User: The target is SH3 domain-binding glutamic acid-rich-like protein, from snakes: MVIKVFVATSSGSTAIKKKQQEVVGFLEANKIDFKEMDIACDEDNRKWMRENVPGEKKPQNGIPLPPQIFNEEQYCGDFDSFFCAKEENYIYSFLGLAPPPGSMV
The starting antibody, heavy chain then light chain, is: VH: QVQLQQSGPELVRPGVSVKISCKGSGYKFKNYIMHWVKQSHAESLEWIGVIYPNSGKTNYNQKFKDKATMTVDISSSTAYLELARLTSEDSAIYYCARKITFTTPLSYWGQGTLVTVSS VL: DIVMTQTPKFLLVSAGDKVTITCKASQSIGKRLTWYQQKPGQSPKLLIYYAKKRHTGVPDRFTGSGYGTDFTFTISTVQAEDLAVYFCQQLAAEPLTFGGGTKVEIK

Structure prediction before any mutation:
């Protein structure tokens, strides 16, 4: 299984850049295999992200903001969902991954 | 609109098998895990297991491992639950259900399929 | 398997009453506790997830709380349409087990 993180590599928003780096940095630190899917310069990735974030999880204007996190093609969540999962210690469940050996959850 | 449409009620004799269908529409069927749940009576819900439509991979509650078989047909966006060697204990309503994310609970439910095993 | 013990099994109340339902898990599940409502003849309907987050469109009178093993679901001012069976479910570990249910009837 490969985690896909949709990011805007050339975002002008400092808030978005920080959120994206927190997600990517966490995955790297925990040695979780993932791919960055750029939406700034890759129109296919941008279209795919917008079409595959569930309608229930889209903002009112219908345009989901990066970062958006998928396990293969199944939606995991956005930054706020990721942050909650990290704070509450269920990040592997959030990503749809088996927990590391010795983990309680 | 996400919908899970299940097959109609089944009245069957003991010892035979039944196969229940669940057609998913309004979403990319292959992208979401399908869950199956048994309701034996108004106050008894049991998780049967999950199937990953893209791979066909399954994970069963051990209680149902020898009773239930979950399959999918991606081309028709349909999940199936087959129940083998039916007894009166298998009489129940069977639901398919889907999460929005791995940790979000079962948000979309089929209407249920009543299976009645005549004695 | 994680055992979910839900109490009480049955409540008979008047409209306007407060309803309190509890679920206990046999081991810690963090906040991965869900509450469903099932009205007569209907499929289960999601009310509360992550112990306290209301699903979209769920009225404010429905609340949840708890962490670890002890969880509470409350209807602050029960209404006639709240007649249903209520279930908890844990999502921490497969098999994703349910509580035994609580039937709520309104006088």
């Amino acid at each position: 299984m490969v985690i896909k993180v949709f990011v805007a590599t050339s975002s002008g928003s400092t808030a978005i850049k920080k959120k994206q780096q927190e997600v990517v940095g966490f995955l790297e630190a925990n040695k979780i295999d993932f791919k960055e899917m750029d939406i700034a310069c890759d129109e296919d990735n941008r279209k795919w992200m917008r079409e595959n974030v569930p309608g229930e999880k889209k903002p009112q204007n219908g345009i989901p903001l990066p970062p958006q996190i998928f396990n293969e093609e199944q939606y995991c969540g956005d930054f706020d969902s990721f942050f909650c999962a990290k704070e509450e210690n269920y990040i592997y469940s959030f990503l749809g991954l088996a927990p590391p050996p010795g983990s309680m959850v | 609109q996400v919908q899970l449409q299940q097959s109609g009620p089944e009245l069957v004799r003991p010892g035979v098998s039944v196969k229940i269908s669940c057609k998913g529409s309004g979403y990319k069927f292959k992208n979401y895990i399908m869950h199956w749940v048994k309701q034996s009576h108004a106050e008894s819900l049991e998780w049967i297991g999950v199937i990953y439509p893209n791979s066909g991979k399954t994970n069963y509650n051990q209680k149902f491992k020898d009773k239930a078989t979950m399959t999918v047909d991606i081309s028709s966006s349909t999940a199936y639950l087959e129940l083998a060697r039916l007894t009166s204990e298998d009489s129940a309503i069977y639901y398919c259900a889907r999460k929005i994310t791995f940790t979000t609970p079962l948000s979309y439910w089929g209407q249920g399929t009543l299976v009645t095993v005549s004695s | 398997d994680i055992v979910m013990t839900q109490t009480p099994k049955f409540l008979l109340v008047s409209a306007g009453d407060k309803v309190t339902i509890t679920c206990k898990a046999s081991q810690s599940i963090g906040k991965r506790l869900t509450w469903y409502q099932q009205k007569p003849g209907q499929s289960p309907k999601l009310l509360i997830y992550y112990a306290k987050k209301r699903h979209t469109g769920v009225p404010d009178r429905f609340t949840g709380s708890g962490y670890g093993t002890d969880f509470t679901f409350t209807i602050s001012t029960v209404q006639a349409e709240d007649l249903a069976v209520y279930f908890c479910q844990q999502l921490a570990a497969e098999p994703l087990t349910f509580g035994g249910g609580t039937k709520v009837e309104i006088k």
Where do the two meet?

Model: Residues are counted sequentially along each chain. The heavy chain covers most of the site. Its first loop lies over target Asn52, Glu73 and Gln74, and its third loop runs from target Pro54, Glu56 and Lys57 across Asn71, Tyr75 and Cys76 to Tyr90, Ser93, Phe94, Leu95 and Gly96. The light chain sits over target Glu88, Tyr90 and Val105. The site therefore mixes acidic residues with greasy and aromatic ones. Structures and binding changes alike are computer predictions, and no experiment has confirmed them.

User: Take the starting antibody as the template. What does this mutant do: heavy tyrosine in place of Ile100, light arginine in place of Tyr50 and light phenylalanine in place of Lys53?

Model: The modelled interaction gets much weaker, so the template stays. Heavy Ile100 packs against target Pro54, Glu56 and Lys57, and light Tyr50 against target Tyr90, while light Lys53 only grazes target Cys84. None of the three replacements settles into a reliable position. Tyrosine may be too bulky for isoleucine's place, but the edits came together and can't be judged singly.

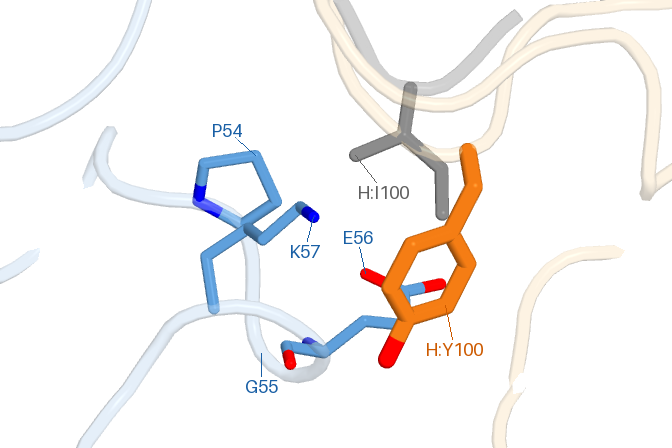
Heavy tyrosine (orange) in place of Ile100 (gray), laid onto the earlier design's pose, with target Pro54, Gly55, Glu56 and Lys57 in blue. These views use one predicted model apiece and draw its polar contacts as dashes; a bond that most other predictions lack is treated as absent in the text.

User: And heavy phenylalanine in place of Lys28, with light leucine in place of Arg32?

Model: Here the modelled interaction gets much stronger, and this mutant becomes the template. Heavy Lys28 has a hydrogen bond to target Asn52; Phe28 keeps only the packing. Light Arg32 packs on target Tyr90 and Val105, whereas Leu32 keeps Tyr90 alone, and neighbouring light Lys31 now packs there too. An uncharged leucine probably suits the aromatic Tyr90, though the pair of edits shares the credit.

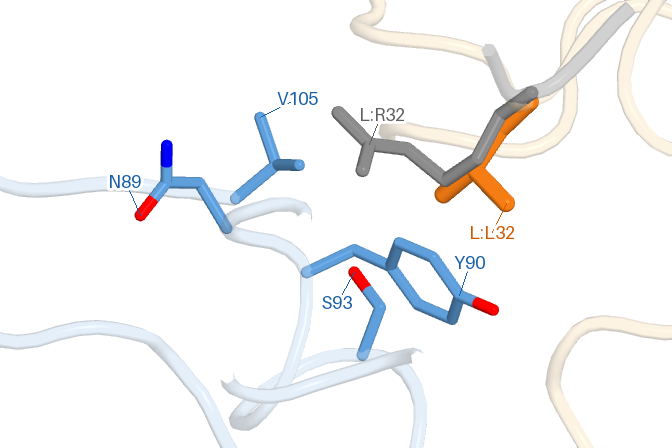
Light leucine in place of Arg32, with target Asn89, Tyr90, Ser93 and Val105.

User: Next, a single edit: heavy tyrosine in place of Phe102.

Model: The modelled interaction gets much weaker, and the template is kept. Phe102 is a central contact, packing on target Asn71, Gln74, Cys76, Leu95 and Gly96. Tyrosine adds just a hydroxyl, yet its placement becomes uncertain. Perhaps that polar group is hard to accommodate in this setting.

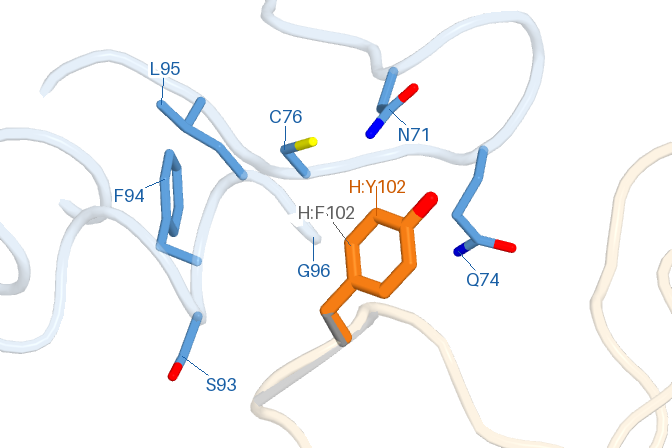
Heavy tyrosine in place of Phe102, with target Asn71, Gln74, Cys76, Ser93, Phe94, Leu95 and Gly96.

User: What about heavy phenylalanine in place of Thr103 together with heavy asparagine in place of Thr104?

Model: The modelled interaction gets much weaker again, leaving the template unchanged. Thr103 packs on target Tyr90, Ser93 and Phe94; Thr104 has only a marginal contact with target Lys57. Neither new residue is placed with confidence. Phenylalanine's bulk may be the difficulty, but this mutant can't separate the two edits.

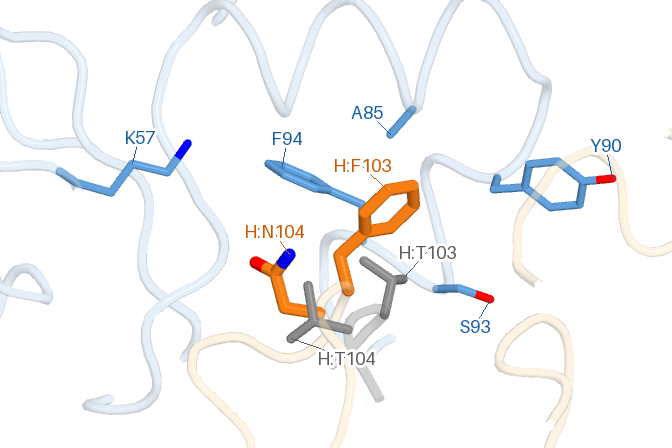
Heavy phenylalanine in place of Thr103 and asparagine in place of Thr104, with target Lys57, Ala85, Tyr90, Ser93 and Phe94.

User: Try heavy proline in place of Phe102 and light arginine in place of Lys31.

Model: That makes the modelled interaction much weaker, so it is not carried forward. Proline lacks the aromatic ring that Phe102 lays across its five target neighbours. Light Lys31 has a salt bridge with target Glu88 and packs on Glu88 and Tyr90; arginine keeps the charge, but its pose is unreliable. Losing the ring is a likely cause, though not an isolated one.

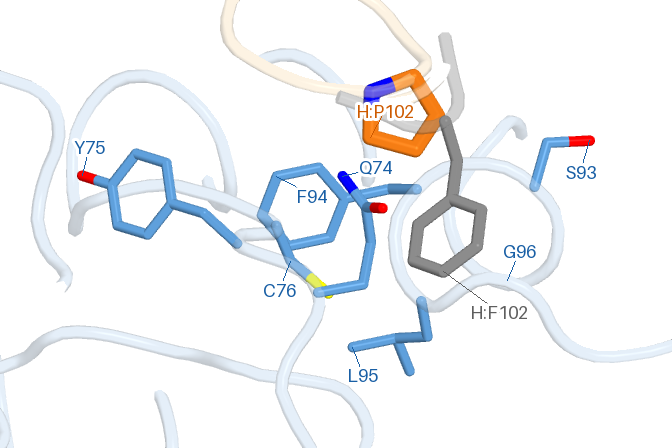
Heavy proline in place of Phe102, with target Gln74, Tyr75, Cys76, Ser93, Phe94, Leu95 and Gly96.

User: Now heavy aspartate in place of Ser107.

Model: The modelled interaction gets stronger, and the template now carries Asp107. Neither serine nor aspartate steadily touches the target. Elsewhere, heavy Lys30 gains a hydrogen bond to target Asn52, and heavy Asn31 trades its hydrogen bond to Asn52 for packing there plus a hydrogen bond to the backbone of target Glu51. Heavy Tyr108 loses its hydrogen bond to target Glu56. These mixed shifts don't clearly explain the gain.

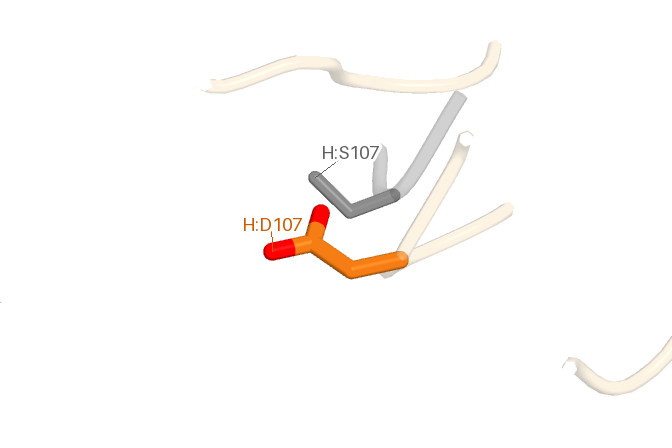
Heavy aspartate in place of Ser107, with no target residue close enough to be drawn.

User: How does heavy valine in place of Ile33 fare?

Model: Despite the small change, the modelled interaction gets much weaker, and the template stands. Both side chains make only slight contact with target Gln74. The visible losses are nearby: heavy Asn54 gives up hydrogen bonds to Gln74 and to the backbone of target Glu73, while heavy Ile100 gains a backbone hydrogen bond to Gln74. Valine is smaller, so it may support the neighbouring loops less well.

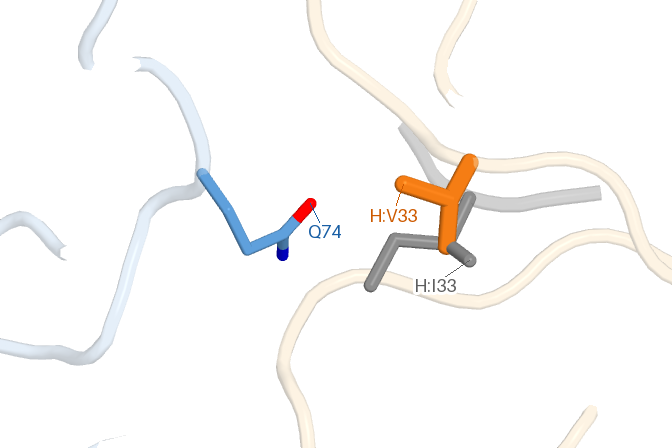
Heavy valine in place of Ile33, with target Gln74.

User: Then three edits: heavy tryptophan in place of Tyr32, heavy aspartate in place of Ile100 and light aspartate in place of Gly30.

Model: The modelled interaction gets much weaker, so none of them is kept. Tyr32 packs on target Pro54 and Glu56, with hydrogen bonds to Glu56 and to the backbone of target Gly55. Ile100 packs beside it on Pro54, Glu56 and Lys57. Light Gly30 has no steady contact. All three new side chains are poorly defined. Placing aspartate near acidic Glu56 likely causes repulsion, but the edits are not separated.

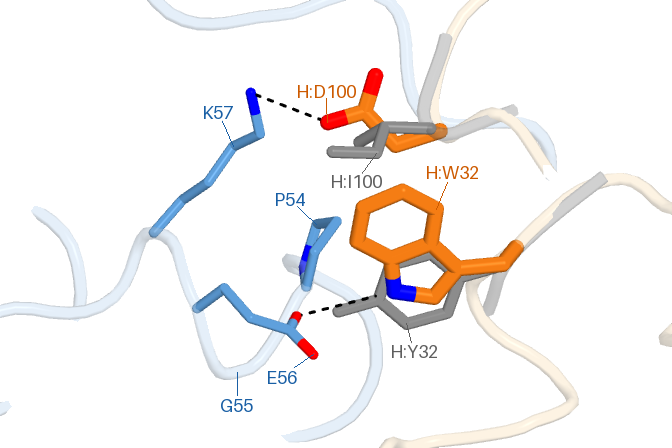
Heavy aspartate in place of Ile100 and tryptophan in place of Tyr32, with target Pro54, Gly55, Glu56 and Lys57.

User: Another triple: heavy lysine in place of Phe28, heavy leucine in place of Asn31 and heavy tyrosine in place of Phe102.

Model: This time the modelled interaction gets stronger, and all three edits enter the template. Tyr102 keeps every packing contact of Phe102. Leu31 still packs on target Asn52 but loses the hydrogen bond to the backbone of Glu51. Lys28 lies near target Lys58, a like charge that should not help. The contacts don't show where the gain comes from. Tyrosine at 102 fared badly alone in an earlier template, so its effect seems to depend on its surroundings.

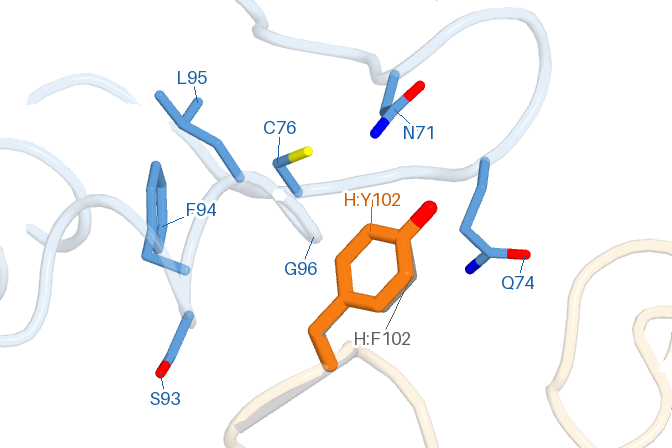
Heavy tyrosine in place of Phe102, with target Asn71, Gln74, Cys76, Ser93, Phe94, Leu95 and Gly96.

User: And heavy tyrosine in place of Lys57 with light tyrosine in place of Leu32?

Model: The modelled interaction gets much weaker; the template remains. Heavy Lys57 has no steady target contact, while light Leu32 packs on target Tyr90. Neither tyrosine finds a dependable position. The light-chain edit may crowd Tyr90, but the heavy-chain edit could equally contribute.

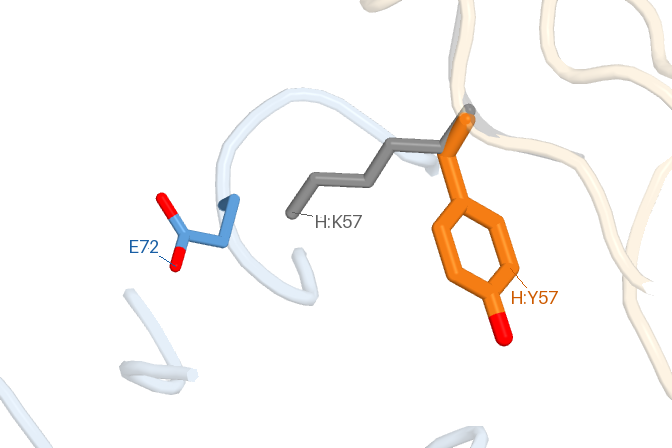
Heavy tyrosine in place of Lys57, laid onto the earlier design's pose, with target Glu72.

User: Back to a single edit: heavy phenylalanine in place of Thr103.

Model: Even alone, it leaves the modelled interaction much weaker, and the template is unchanged. Phe103 still packs on target Tyr90 and Phe94 but not Ser93. Over on the light chain, Lys31 loses its salt bridge with target Glu88, and Tyr67 its hydrogen bond to the Glu88 backbone. The larger ring probably disturbs how the light chain sits.

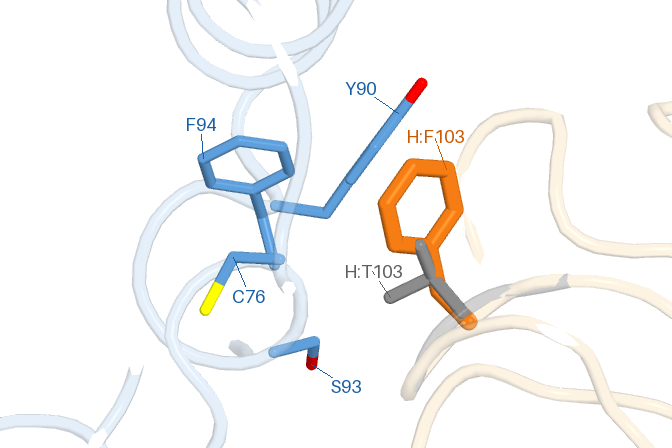
Heavy phenylalanine in place of Thr103, with target Cys76, Tyr90, Ser93 and Phe94.

User: One position earlier, heavy asparagine in place of Thr101?

Model: The modelled interaction gets much weaker, so Thr101 stays. Threonine packs on target Tyr75; asparagine instead packs on target Cys76 and hydrogen-bonds to its backbone. That new bond comes with losses: heavy Ile100 leaves Lys57, and light Lys31 loses its salt bridge with Glu88. The larger side chain may shift the loop.

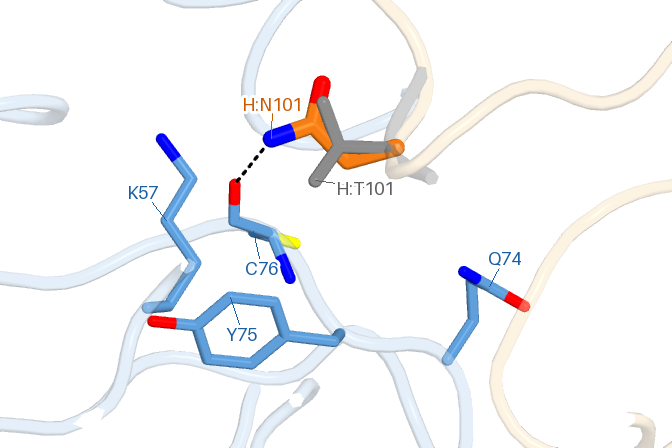
Heavy asparagine in place of Thr101, with target Lys57, Gln74, Tyr75 and Cys76.

User: What if heavy tyrosine is in place of Thr101?

Model: Again the modelled interaction gets much weaker, and the template holds. Tyr101 packs on target Tyr75 and Cys76 and adds a hydrogen bond to target Ser81. Yet Ile100 again leaves Lys57, light Lys31 again loses its salt bridge, and heavy Asn54 no longer packs on Glu73. Extra local contact apparently doesn't repay the disturbance of a bulkier residue.

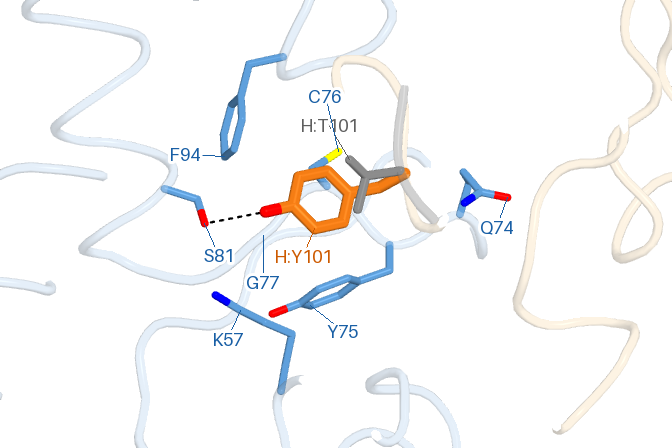
Heavy tyrosine in place of Thr101, with target Lys57, Gln74, Tyr75, Cys76, Gly77, Ser81 and Phe94.

User: Consider heavy aspartate in place of Ile33, heavy alanine in place of Thr103 and light phenylalanine in place of Leu32.

Model: The modelled interaction gets much weaker, and nothing is carried forward. Ile33 packs on target Gln74, Thr103 on Tyr90, Ser93 and Phe94, and light Leu32 on Tyr90. The model is unsure where any replacement sits. Aspartate puts a charge where a greasy side chain was, a plausible problem, but blame can't be divided.

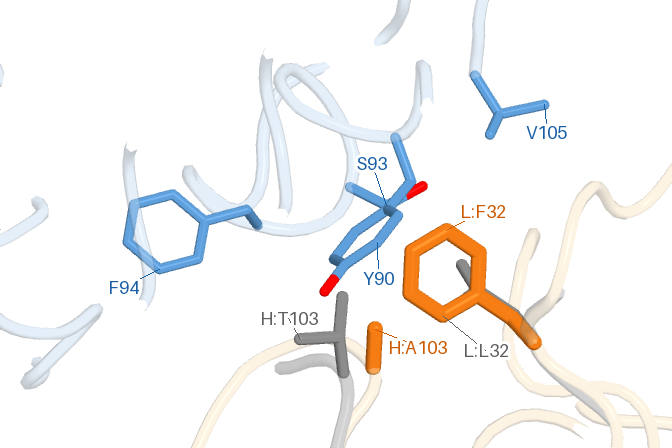
Light phenylalanine in place of Leu32 and heavy alanine in place of Thr103, laid onto the earlier design's pose, with target Tyr90, Ser93, Phe94 and Val105.

User: Would heavy leucine in place of Thr101 behave differently from asparagine or tyrosine?

Model: No, the modelled interaction gets much weaker here too, and threonine is retained. Its packing on target Tyr75 gives way to a leucine without a trustworthy pose. Leucine, like the other two, is larger than threonine, which suggests limited room.

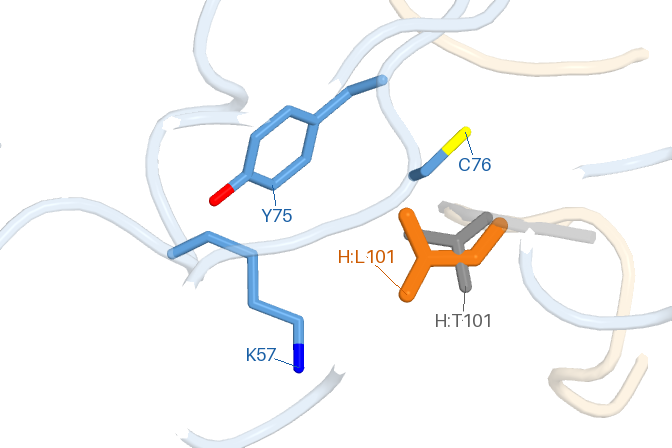
Heavy leucine in place of Thr101, with target Lys57, Tyr75 and Cys76.

User: Next, heavy valine in place of Leu31, heavy arginine in place of Tyr102 and light tryptophan in place of Lys31.

Model: The modelled interaction gets much weaker, so the template is kept. Arg102 retains only Gly96 of Tyr102's five target contacts. Light Trp31 hydrogen-bonds to Glu88 but can't form lysine's salt bridge, and it leaves Tyr90. Val31 packs on Asn52 and Pro54. Losing the aromatic ring at 102 probably hurts, though the three edits are entangled.

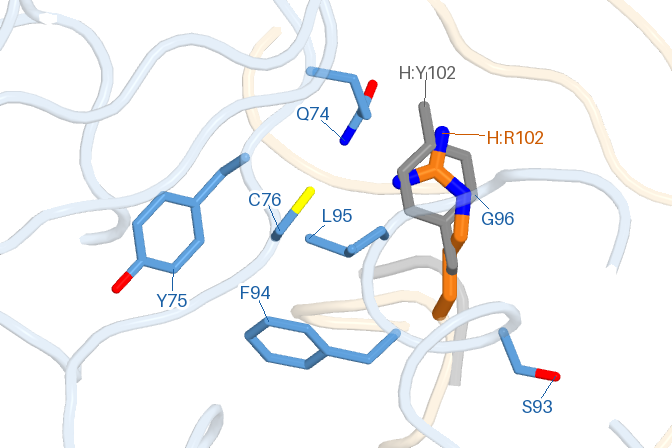
Heavy arginine in place of Tyr102, with target Gln74, Tyr75, Cys76, Ser93, Phe94, Leu95 and Gly96.

User: And heavy leucine in place of Ile100, on its own?

Model: The modelled interaction gets weaker, by less than in many other mutants, and Ile100 remains. Leu100 keeps Pro54 but gives up Glu56 and Lys57, gaining a backbone hydrogen bond to Gln74. Heavy Tyr32 also loses its packing on Pro54 and Glu56 and its hydrogen bond to the Gly55 backbone. Leucine is the same size but differently branched, so shape seems to matter.

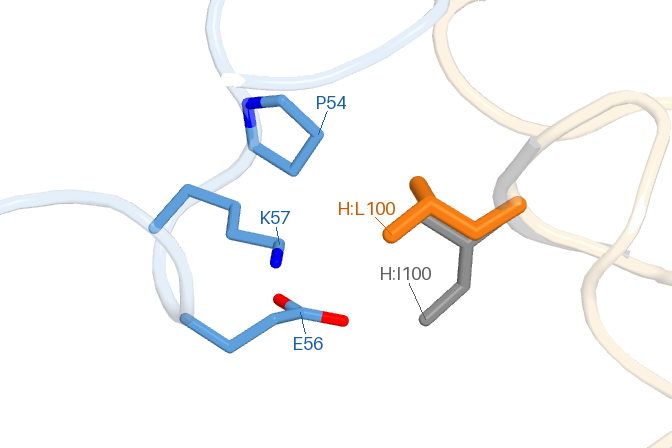
Heavy leucine in place of Ile100, with target Pro54, Glu56 and Lys57.

User: Then heavy threonine in place of Leu31, light arginine in place of Leu32 and light serine in place of Ala92.

Model: The modelled interaction gets much weaker, and the template is unchanged. Thr31 has only faint contact with Asn52 and Gln74. Light Arg32 still packs on Tyr90, but its neighbour Lys31 loses both Tyr90 and the salt bridge with Glu88; like charges side by side may contribute. Ser92 loses Ala92's backbone hydrogen bond to Ser93. No single edit can be blamed.

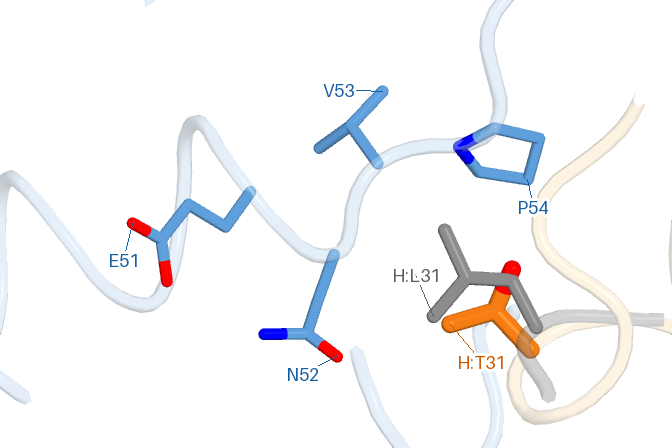
Heavy threonine in place of Leu31, with target Glu51, Asn52, Val53 and Pro54.

User: Which design is best overall, and what does this target want?

Model: The best is the template reached with heavy Lys28, Leu31 and Tyr102. Against the starting antibody it carries heavy Leu31, Tyr102 and Asp107 and light Leu32, and its modelled interaction is much stronger: VH: QVQLQQSGPELVRPGVSVKISCKGSGYKFKLYIMHWVKQSHAESLEWIGVIYPNSGKTNYNQKFKDKATMTVDISSSTAYLELARLTSEDSAIYYCARKITYTTPLDYWGQGTLVTVSS VL: DIVMTQTPKFLLVSAGDKVTITCKASQSIGKLLTWYQQKPGQSPKLLIYYAKKRHTGVPDRFTGSGYGTDFTFTISTVQAEDLAVYFCQQLAAEPLTFGGGTKVEIK

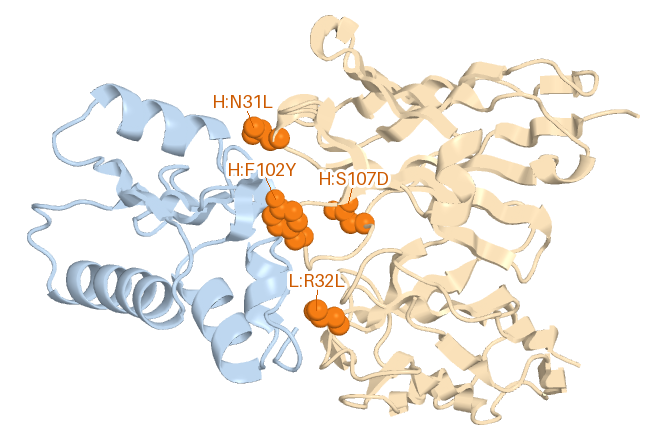
The whole final complex, target pale blue and binder pale orange, with side chains that differ from the start as orange spheres.

The predictions favor a compact threonine at heavy 101, where three larger residues each failed alone, and at heavy 103, where phenylalanine failed alone. Alanine at 103 was tried only alongside other edits. Heavy 100 favors isoleucine against Pro54, Glu56 and Lys57; even leucine costs something. Heavy 33 favors isoleucine over valine.

Heavy 102 calls for an aromatic ring over Gln74, Cys76 and Leu95, with the choice between phenylalanine and tyrosine depending on context. Keeping heavy Tyr32 on Pro54 and Glu56 looks prudent, as does keeping light Lys31 paired with Glu88, though their replacements were only tested in combinations. The same doubt covers light Leu32 on Tyr90 and heavy Leu31 on Asn52.

What to avoid is extra bulk at heavy 101 and 103, and probably new acidic groups packed near Glu56. A new hydrogen bond is no guarantee of gain: asparagine and tyrosine at heavy 101 each added one while contacts elsewhere fell away.